# Reading a minibinder's interface with PduO, side chain by side chain

A helical surface rich in alanine and valine poses an awkward chemical problem. Its short side chains offer little to grip, and the charged residues around them need either water or a suitable partner. An 81-residue minibinder faced such a site on the PduO protein from Pseudomonadota.

Target sequence: MPQPVDTLTLEDARVLLAAAEAKAEVLGTPYNIAVVDSGGNLLLFARMDGAWLGSIDIAIHKAFTARAFDMPTDELAKMAQPGKPLFGIQDTNHDRIVVFGGGAPVKAGETVLGAIGASGGTVQQDIEVVEAALRAFEDA

Starting binder: GIEELLRQLAENYAILTKLLAKHKRIRARIAELEAMGGGAKKELKAAKAEMDVSQDQIIKTKVRIYILNRRLGRLEAEAAQ

This is the structural model for those sequences.
């Protein structure tokens, strides 16, 4: 018997996007923001006016990476540095693996429903955008 | 219903107005402490922590307003059918 899989809806993705955009506005930096479902498929993407062209792909792949490995991308990054066991992981999954912060799973309890990725500022600011979005989504 | 959603929207806009005023005061306080140089390092750290909390509250309130507006729009569309 196949098992049902819980996933983010488009409406869930809209809430996550609104929260991430609100945080980006507070930081004063325009962002690319992506939300993927439980299968790692893109549900919603927005490029705020002025956000870097090169960060479009990065935001989408941060979200994919976070869902693909069920962890924040900055955590994956620690294992993917030269000399670490997963060095080279970025050469897998058709170049969709991002090994720096700014992507995180969206969870309900222990169940991963999808993920969010953000790119537009420093790596630390990208992490802050994603974390603020998750907190606001969980509070909603 | 529509009347309850309008009440909740009014309430959350009032909350947001107060949060934005508080945020402005915290920002001004940080600017004052930074102008003092290194003599207020502990106070500056505390003010920056307060800023983080203030920002989070603003974001959460904006998200609640967003959700309420979407619900209101759906009910208004249903009432027009």
């Amino acid at each position: 018997m196949p098992q049902p899989v819980d996933t983010l809806t488009l409406e869930d993705a809209r809430v996550l996007l609104a929260a991430a955009e609100a945080k980006a506005e507070v930081l004063g930096t325009p962002y690319n923001i992506a939300v993927v479902d439980s299968g790692g498929n893109l549900l919603l993407f927005a490029r705020m006016d002025g956000a870097w062209l090169g960060s479009i792909d990065i935001a989408i792949h941060k979200a994919f990476t976070a869902r693909a490995f069920d962890m924040p991308t900055d955590e994956l990054a620690k294992m993917a540095q030269p000399g670490k066991p997963l060095f080279g992981i970025q050469d897998t999954n058709h170049d969709r693996i991002v090994v720096f912060g700014g992507g995180a799973p969206v969870k309900a309890g222990e169940t991963v429903l999808g993920a969010i990725g953000a790119s537009g500022g420093t790596v630390q600011q990208d992490i802050e955008v994603v974390e603020a979005a998750l907190r606001a989504f969980e509070d909603a | 219903g529509i009347e309850e959603l309008l009440r909740q929207l009014a309430e959350n806009y009032a909350i947001l107005t107060k949060l934005l005023a508080k945020h402005k005061r915290i920002r001004a306080r940080i600017a004052e402490l930074e102008a003092m140089g290194g003599g207020a390092k502990k106070e500056l750290k505390a003010a920056k922590a307060e800023m983080d909390v203030s920002q989070d509250q603003i974001i959460k309130t904006k998200v609640r307003i967003y959700i309420l507006n979407r619900r209101l729009g759906r009910l208004e569309a249903e009432a027009a059918q």

All structures and outcomes here were computed, not measured, with each effect judged by comparing predicted interfaces.

At the start, the binder met the target through its second helix. Binder residues I59, V63, Y66 and I67 covered a nonpolar strip that included target V15, A18, A19 and A22. Around it, binder D56, K62, R64 and R70 formed salt bridges with target R135, E25, D139 and E11, respectively. Each step below altered the current lead, meaning the best design up to that point.

## The alanine strip and its charged rim

Step 1 combined D56W+K62N in the binder. D56 had been paired with target R135, and K62 with target E25. Predicted binding was far weaker, and the starting design remained the current lead. W56 lay against target R135, A136 and D139, and N62 against A22, but neither could replace a charge pair. Binder K60 and R64 also lost their hold on target D139, suggesting that the new packing was poor compensation for a disrupted rim.

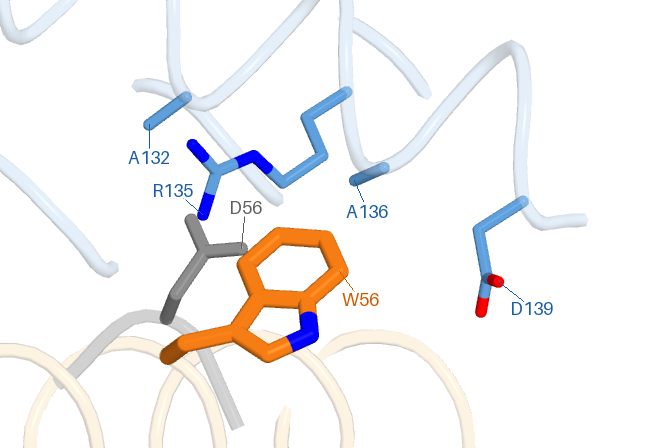
D56W near target A132, R135, A136 and D139, with the old side chain in gray, the new one in orange and target residues in blue. The close-ups each come from a single predicted structure, whose polar contacts are dashed; some don't hold up in repeat predictions, and the text doesn't count them.

Step 2 made I59L+K60A. Binder I59 had rested on target A19, A22 and K23, while K60 stretched along R135, A136 and D139. Computed binding went down sharply, and the pair was dropped. The variant could not be placed reliably on the target, leaving no contacts to interpret, and this step alone could not divide the blame.

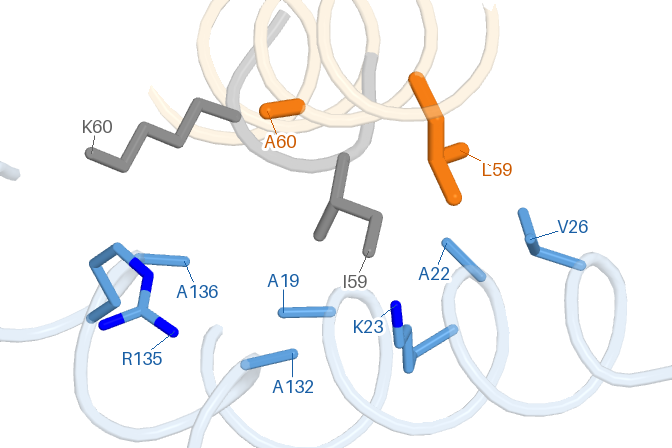
I59L+K60A, with target A19, A22, K23, R135 and A136 among the residues drawn.

In step 3, D56H replaced the binder aspartate that paired with target R135. Predicted binding was weaker, so aspartate stayed. Histidine still touched R135 and made a hydrogen bond to it, but the salt bridge was gone, as was the one between binder R64 and target D139. A mostly neutral ring was probably a poorer partner for arginine than a carboxylate.

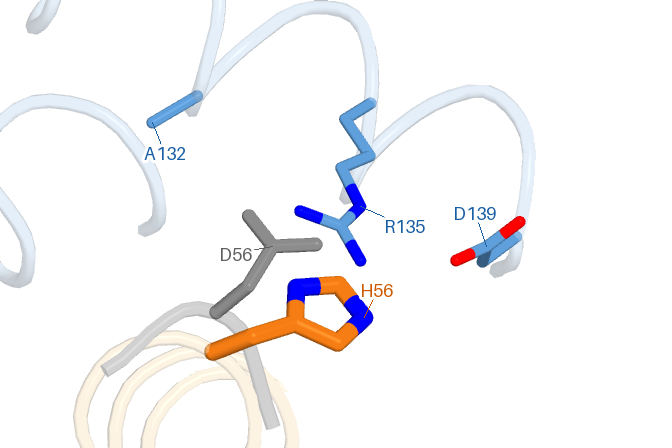
D56H beside target A132, R135 and D139.

Step 4 tested I59L alone, at the binder position over target A19, A22 and K23. The result was a large fall in computed binding, again without a dependable bound structure, and the change was discarded. Leucine is the same size as isoleucine but branches farther from the backbone, so this spot appeared sensitive to shape. I59L could by itself have accounted for step 2.

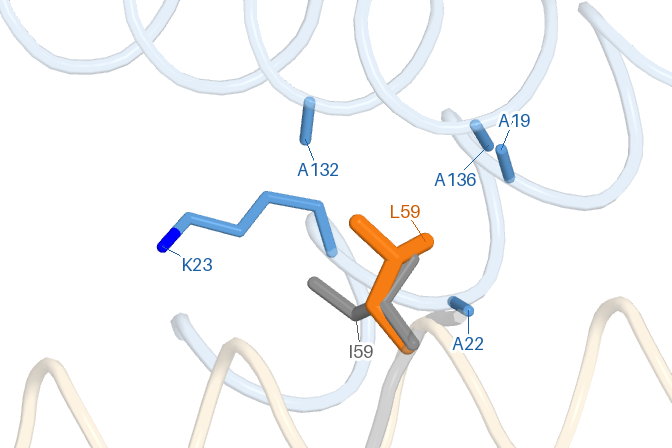
I59L among target A19, A22, K23, A132 and A136.

Step 5 reversed a charge with R70D. Binder R70 had bridged to target E11 while lying against the similarly charged R14. Predicted binding became much weaker, and arginine was retained. D70 placed a negative charge near E11, and trading attraction for repulsion likely outweighed any relief from separating the arginines.

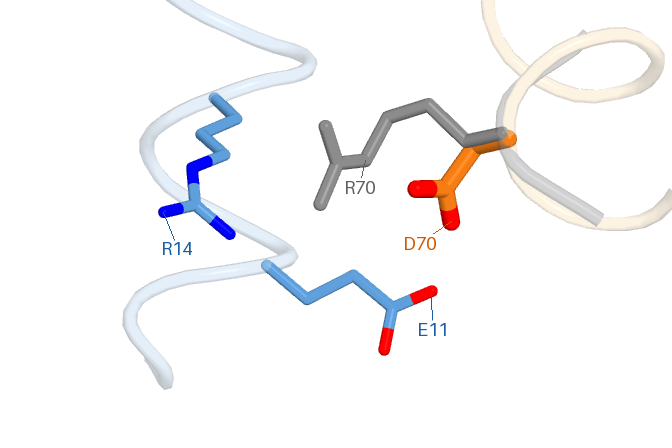
R70D next to target E11 and R14.

Step 6 made Y66F+R70Y in the same region, where binder Y66 had leaned on target R14 and A18 and R70 had paired with E11. Computed binding dropped steeply, and neither change was kept. No trustworthy arrangement of the complex emerged. Losing the positive charge at position 70 was a plausible cause, given step 5, although the two changes were not separated here.

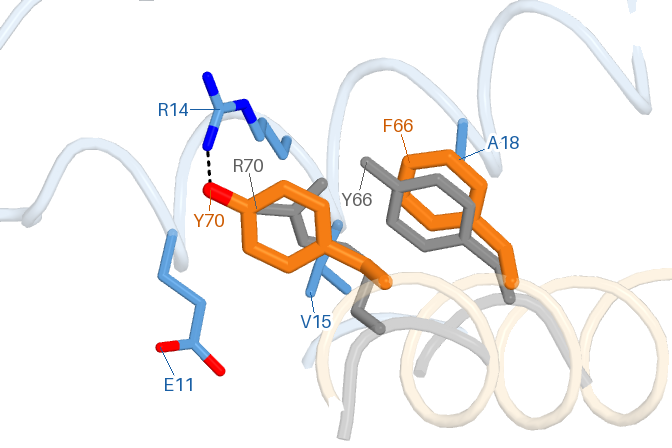
Y66F+R70Y facing target E11, R14, V15 and A18.

Step 7 introduced D56W+K60Y. Both original binder residues had touched target R135, and K60 had also reached A136 and D139. Far weaker predicted binding ruled the pair out. The binder's position was too uncertain to read contacts from, but two bulky rings may have been a poor match for this charged edge.

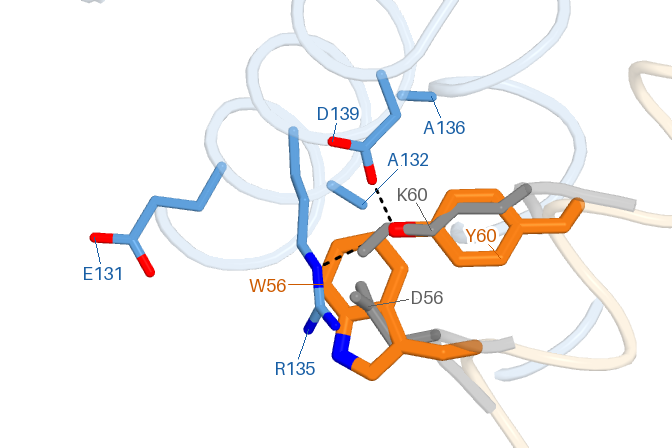
D56W+K60Y near target E131, A132, R135, A136 and D139.

Step 8 paired K62W+I67V. Binder K62 had formed a salt bridge with target E25, and I67 had covered V15. Computed binding was essentially unchanged, so the current lead stood. V67 still reached target V15, W62 settled on A18, and binder V63 gained contact with A136. These contacts may have offset the losses, which included the E25 bridge and the hydrogen bond from binder Q55 to target K23.

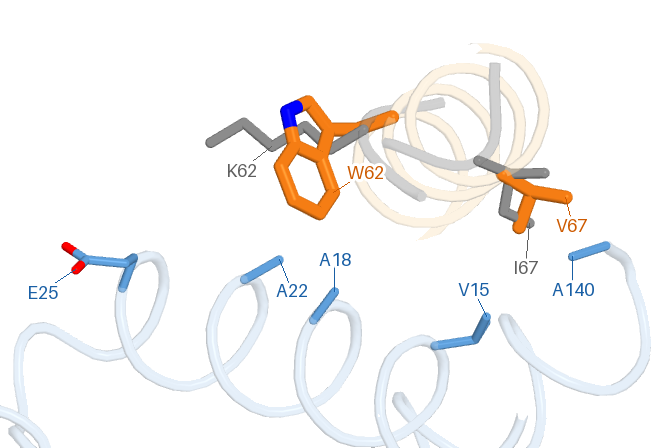
K62W+I67V with target V15, A18, A22, E25 and A140.

Step 9, I59V, removed one carbon from the binder side chain resting on target A19, A22 and K23. Predicted binding was far stronger, and this variant became the current lead. Valine touched the same residues, so the contacts alone did not explain the gain. Taken with the leucine result, it suggested a tight space that suited a short side chain branched next to the backbone.

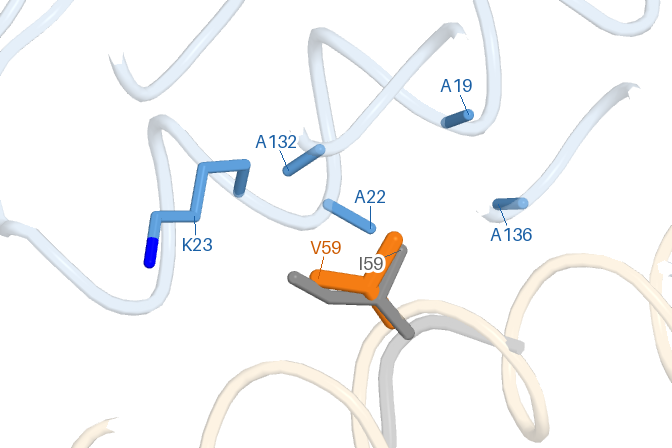
I59V among target A19, A22, K23, A132 and A136.

Step 10 added K60Y to the design carrying V59, replacing the binder lysine that ran along target R135, A136 and D139. Computed binding went down a long way, and lysine was kept. Tyrosine only grazed D139, while binder R64 lost its bridge to that residue and binder I67 came away from target V15. A rigid ring probably could not follow the surface as the flexible lysine had.

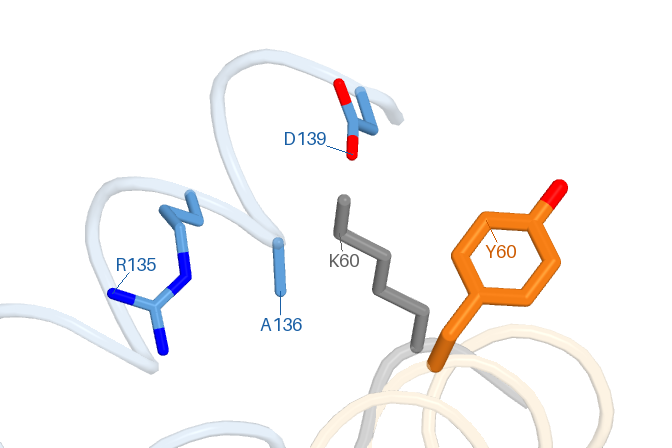
K60Y alongside target R135, A136 and D139.

## The first helix, away from the contact face

Step 11 made L5T in the binder's first helix, where leucine had no lasting contact with the target. Predicted binding stayed about the same, and the change was not carried forward. Threonine made no lasting contact either, consistent with a position that contributed little to the interface.

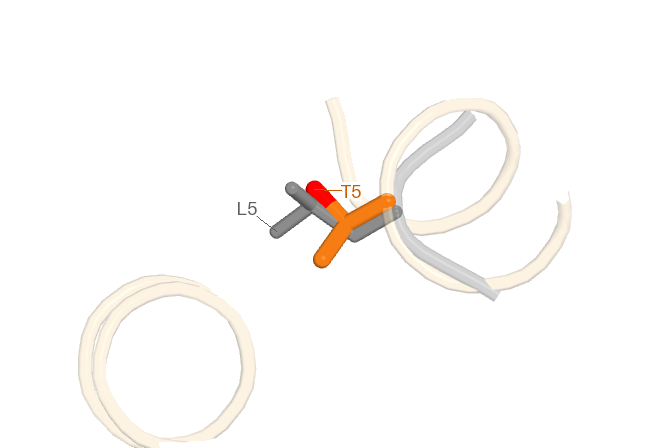
L5T, with no target residue close enough to be drawn.

## Around target V15, A19 and D139

Step 12 combined V63A+R64Y. Binder V63 had sat on target A19, and R64 had paired with D139. The variant was set aside with much weaker predicted binding. A63 only brushed target A19 and A136, and Y64 found no stable partner. Binder K60 took over the salt bridge to D139, apparently too little to make up for thinner packing, the missing arginine or both.

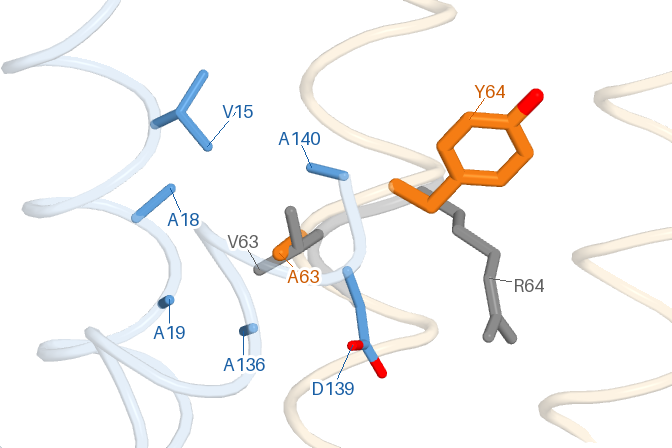
V63A+R64Y opposite target V15, A18, A19, A136, D139 and A140.

Step 13 made K60G+Y66W. Binder K60 had lain along target R135, A136 and D139, and Y66 against R14 and A18. Computed binding fell heavily, leaving the current lead in place. Tryptophan added contact with target V15, but binder I67 lost it, glycine made no persistent contact, and binder R64 parted from target D139. Glycine also tends to loosen helices, though either change could have contributed.

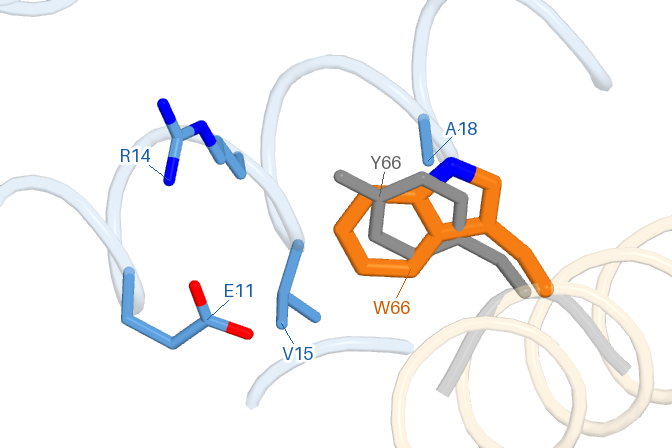
Y66W near target E11, R14, V15 and A18.

Step 14 introduced D52F+Y66F. Binder D52 had made no consistent target contact, whereas Y66 had touched target R14 and A18. Computed binding went up, and both changes joined V59 in the current lead. F52 just skimmed target R135, and F66 covered V15 as well as R14 and A18. Binder V63 and R70 gained packing against target A136 and E11, respectively. Removing the hydroxyl may have let the ring sit better on the nonpolar strip, but neither change was tested alone.

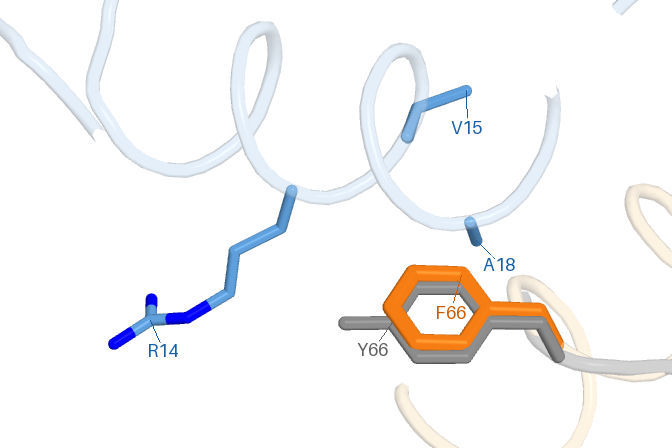
Y66F against target V15, A18 and R14.

In step 15, V63W enlarged the binder residue now nestled against target A19 and A136. Predicted binding was far weaker, so valine stayed. The complex could not be modelled with confidence. The likeliest reading was that an indole ring did not fit where the two proteins approached so closely.

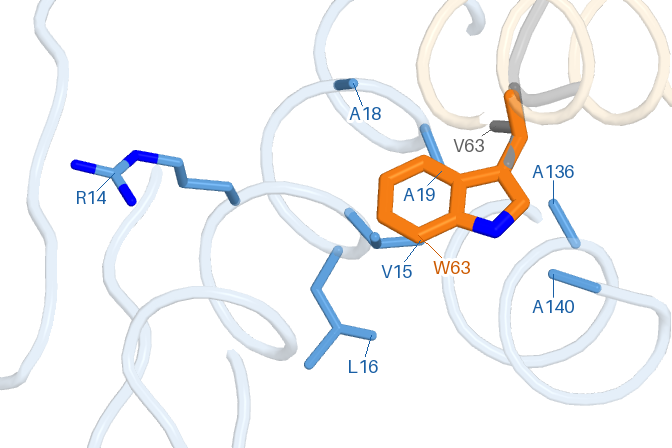
V63W laid onto the earlier design's pose, with target residues including V15, A18, A19 and A136.

Step 16 tested F66W, where the binder's phenylalanine had covered target R14, V15 and A18. Computed binding went down, and F66 remained. Tryptophan reached the same residues, but binder V63 lost its packing on target A136, R70 its packing on E11, and R74 its salt bridge to E11. The larger ring may have held neighboring parts of the helix off the surface.

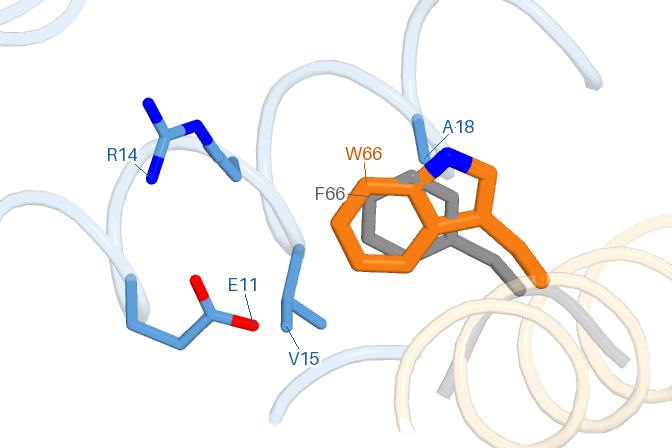
F66W beside target E11, R14, V15 and A18.

## The charged rim and the helices behind it

Step 17 combined D56F+R70H, replacing the binder's salt-bridge partners for target R135 and E11. A large drop in computed binding followed, and the pair was rejected. No reliable binding geometry was found. In line with the earlier changes at these positions, the loss of complementary charge was a probable cause.

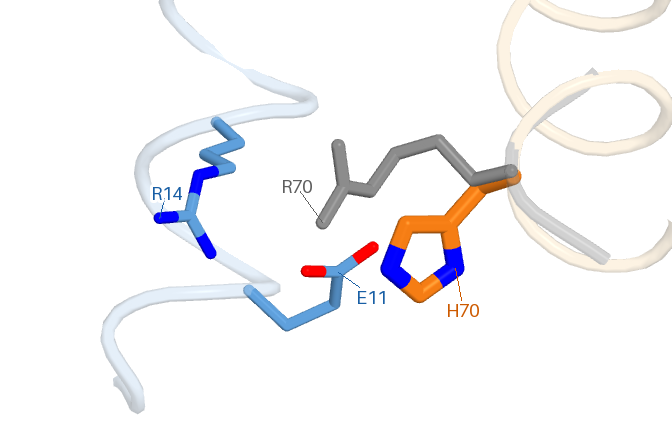
R70H laid onto the earlier design's pose, near target E11 and R14.

Step 18 made K18P+S54V, in the binder's first and second helices respectively. Neither original residue had been in regular contact with the target. Predicted binding was stronger, and the current lead took on both changes. The new residues also stayed off the target, but binder H23, in the first helix, now rested on target V26. Proline can bend a helix and valine can alter internal packing, so the effect may have been an indirect shift, with the share of each change unknown.

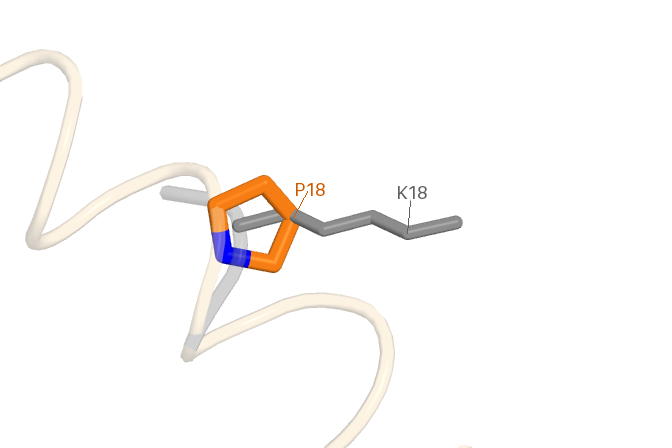
K18P, with no target residue near enough to appear.

Step 19 introduced K60R+F66R. Binder K60 had contacted target R135, A136 and D139, and F66 had covered R14, V15 and A18. Computed binding went down sharply, and neither change was kept. New salt bridges did form, from R60 to target D139 and from R66 to target E21. However, R60 sat near the positive charge of target R135, R66 gave up packing on R14 and V15, and binder V63 left target A136. Repulsion and lost nonpolar cover probably cost more than the bridges supplied.

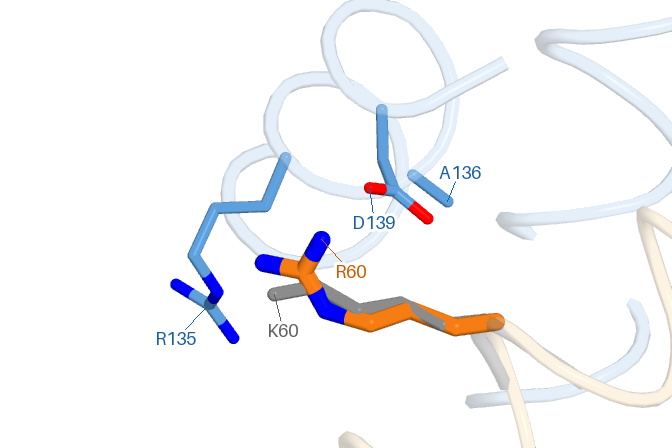
K60R alongside target R135, A136 and D139.

## The whole interface

The best design overall came from step 18 and carried K18P+D52F+S54V+I59V+Y66F. Its predicted binding was far stronger than that of the starting design, and its interface was modelled with confidence.

Final binder: GIEELLRQLAENYAILTPLLAKHKRIRARIAELEAMGGGAKKELKAAKAEMFVVQDQIVKTKVRIFILNRRLGRLEAEAAQ

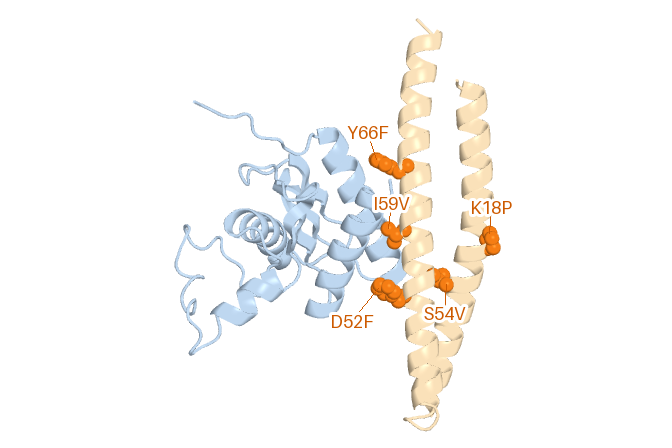
The whole final complex, with the target in pale blue, the binder in pale orange and side chains that differ from the start as orange spheres.

The predictions favored a binder helix that lay close against the target's alanine strip. At its center, valine was the best residue tried at binder positions 59 and 63, facing target A19, A22 and A136. Binder F66 and I67 covered the area around target V15, with phenylalanine preferred to tryptophan at 66. At the other end, binder H23, R27, Q55 and I58 gathered around target V26, although none of them was varied.

Along the rim, the predictions favored complementary charges: binder D56 for target R135, R64 for D139, and R70 and R74 for E11, with a flexible lysine at binder position 60. The bridge from binder K62 to target E25 appeared more negotiable. The changes to avoid were leucine at 59, tryptophan at 63, tyrosine at 60 and loss of the matching charge at 56 or 70. Extra bulk or a new salt bridge did not raise computed binding when the close fit of neighboring residues was lost along with it.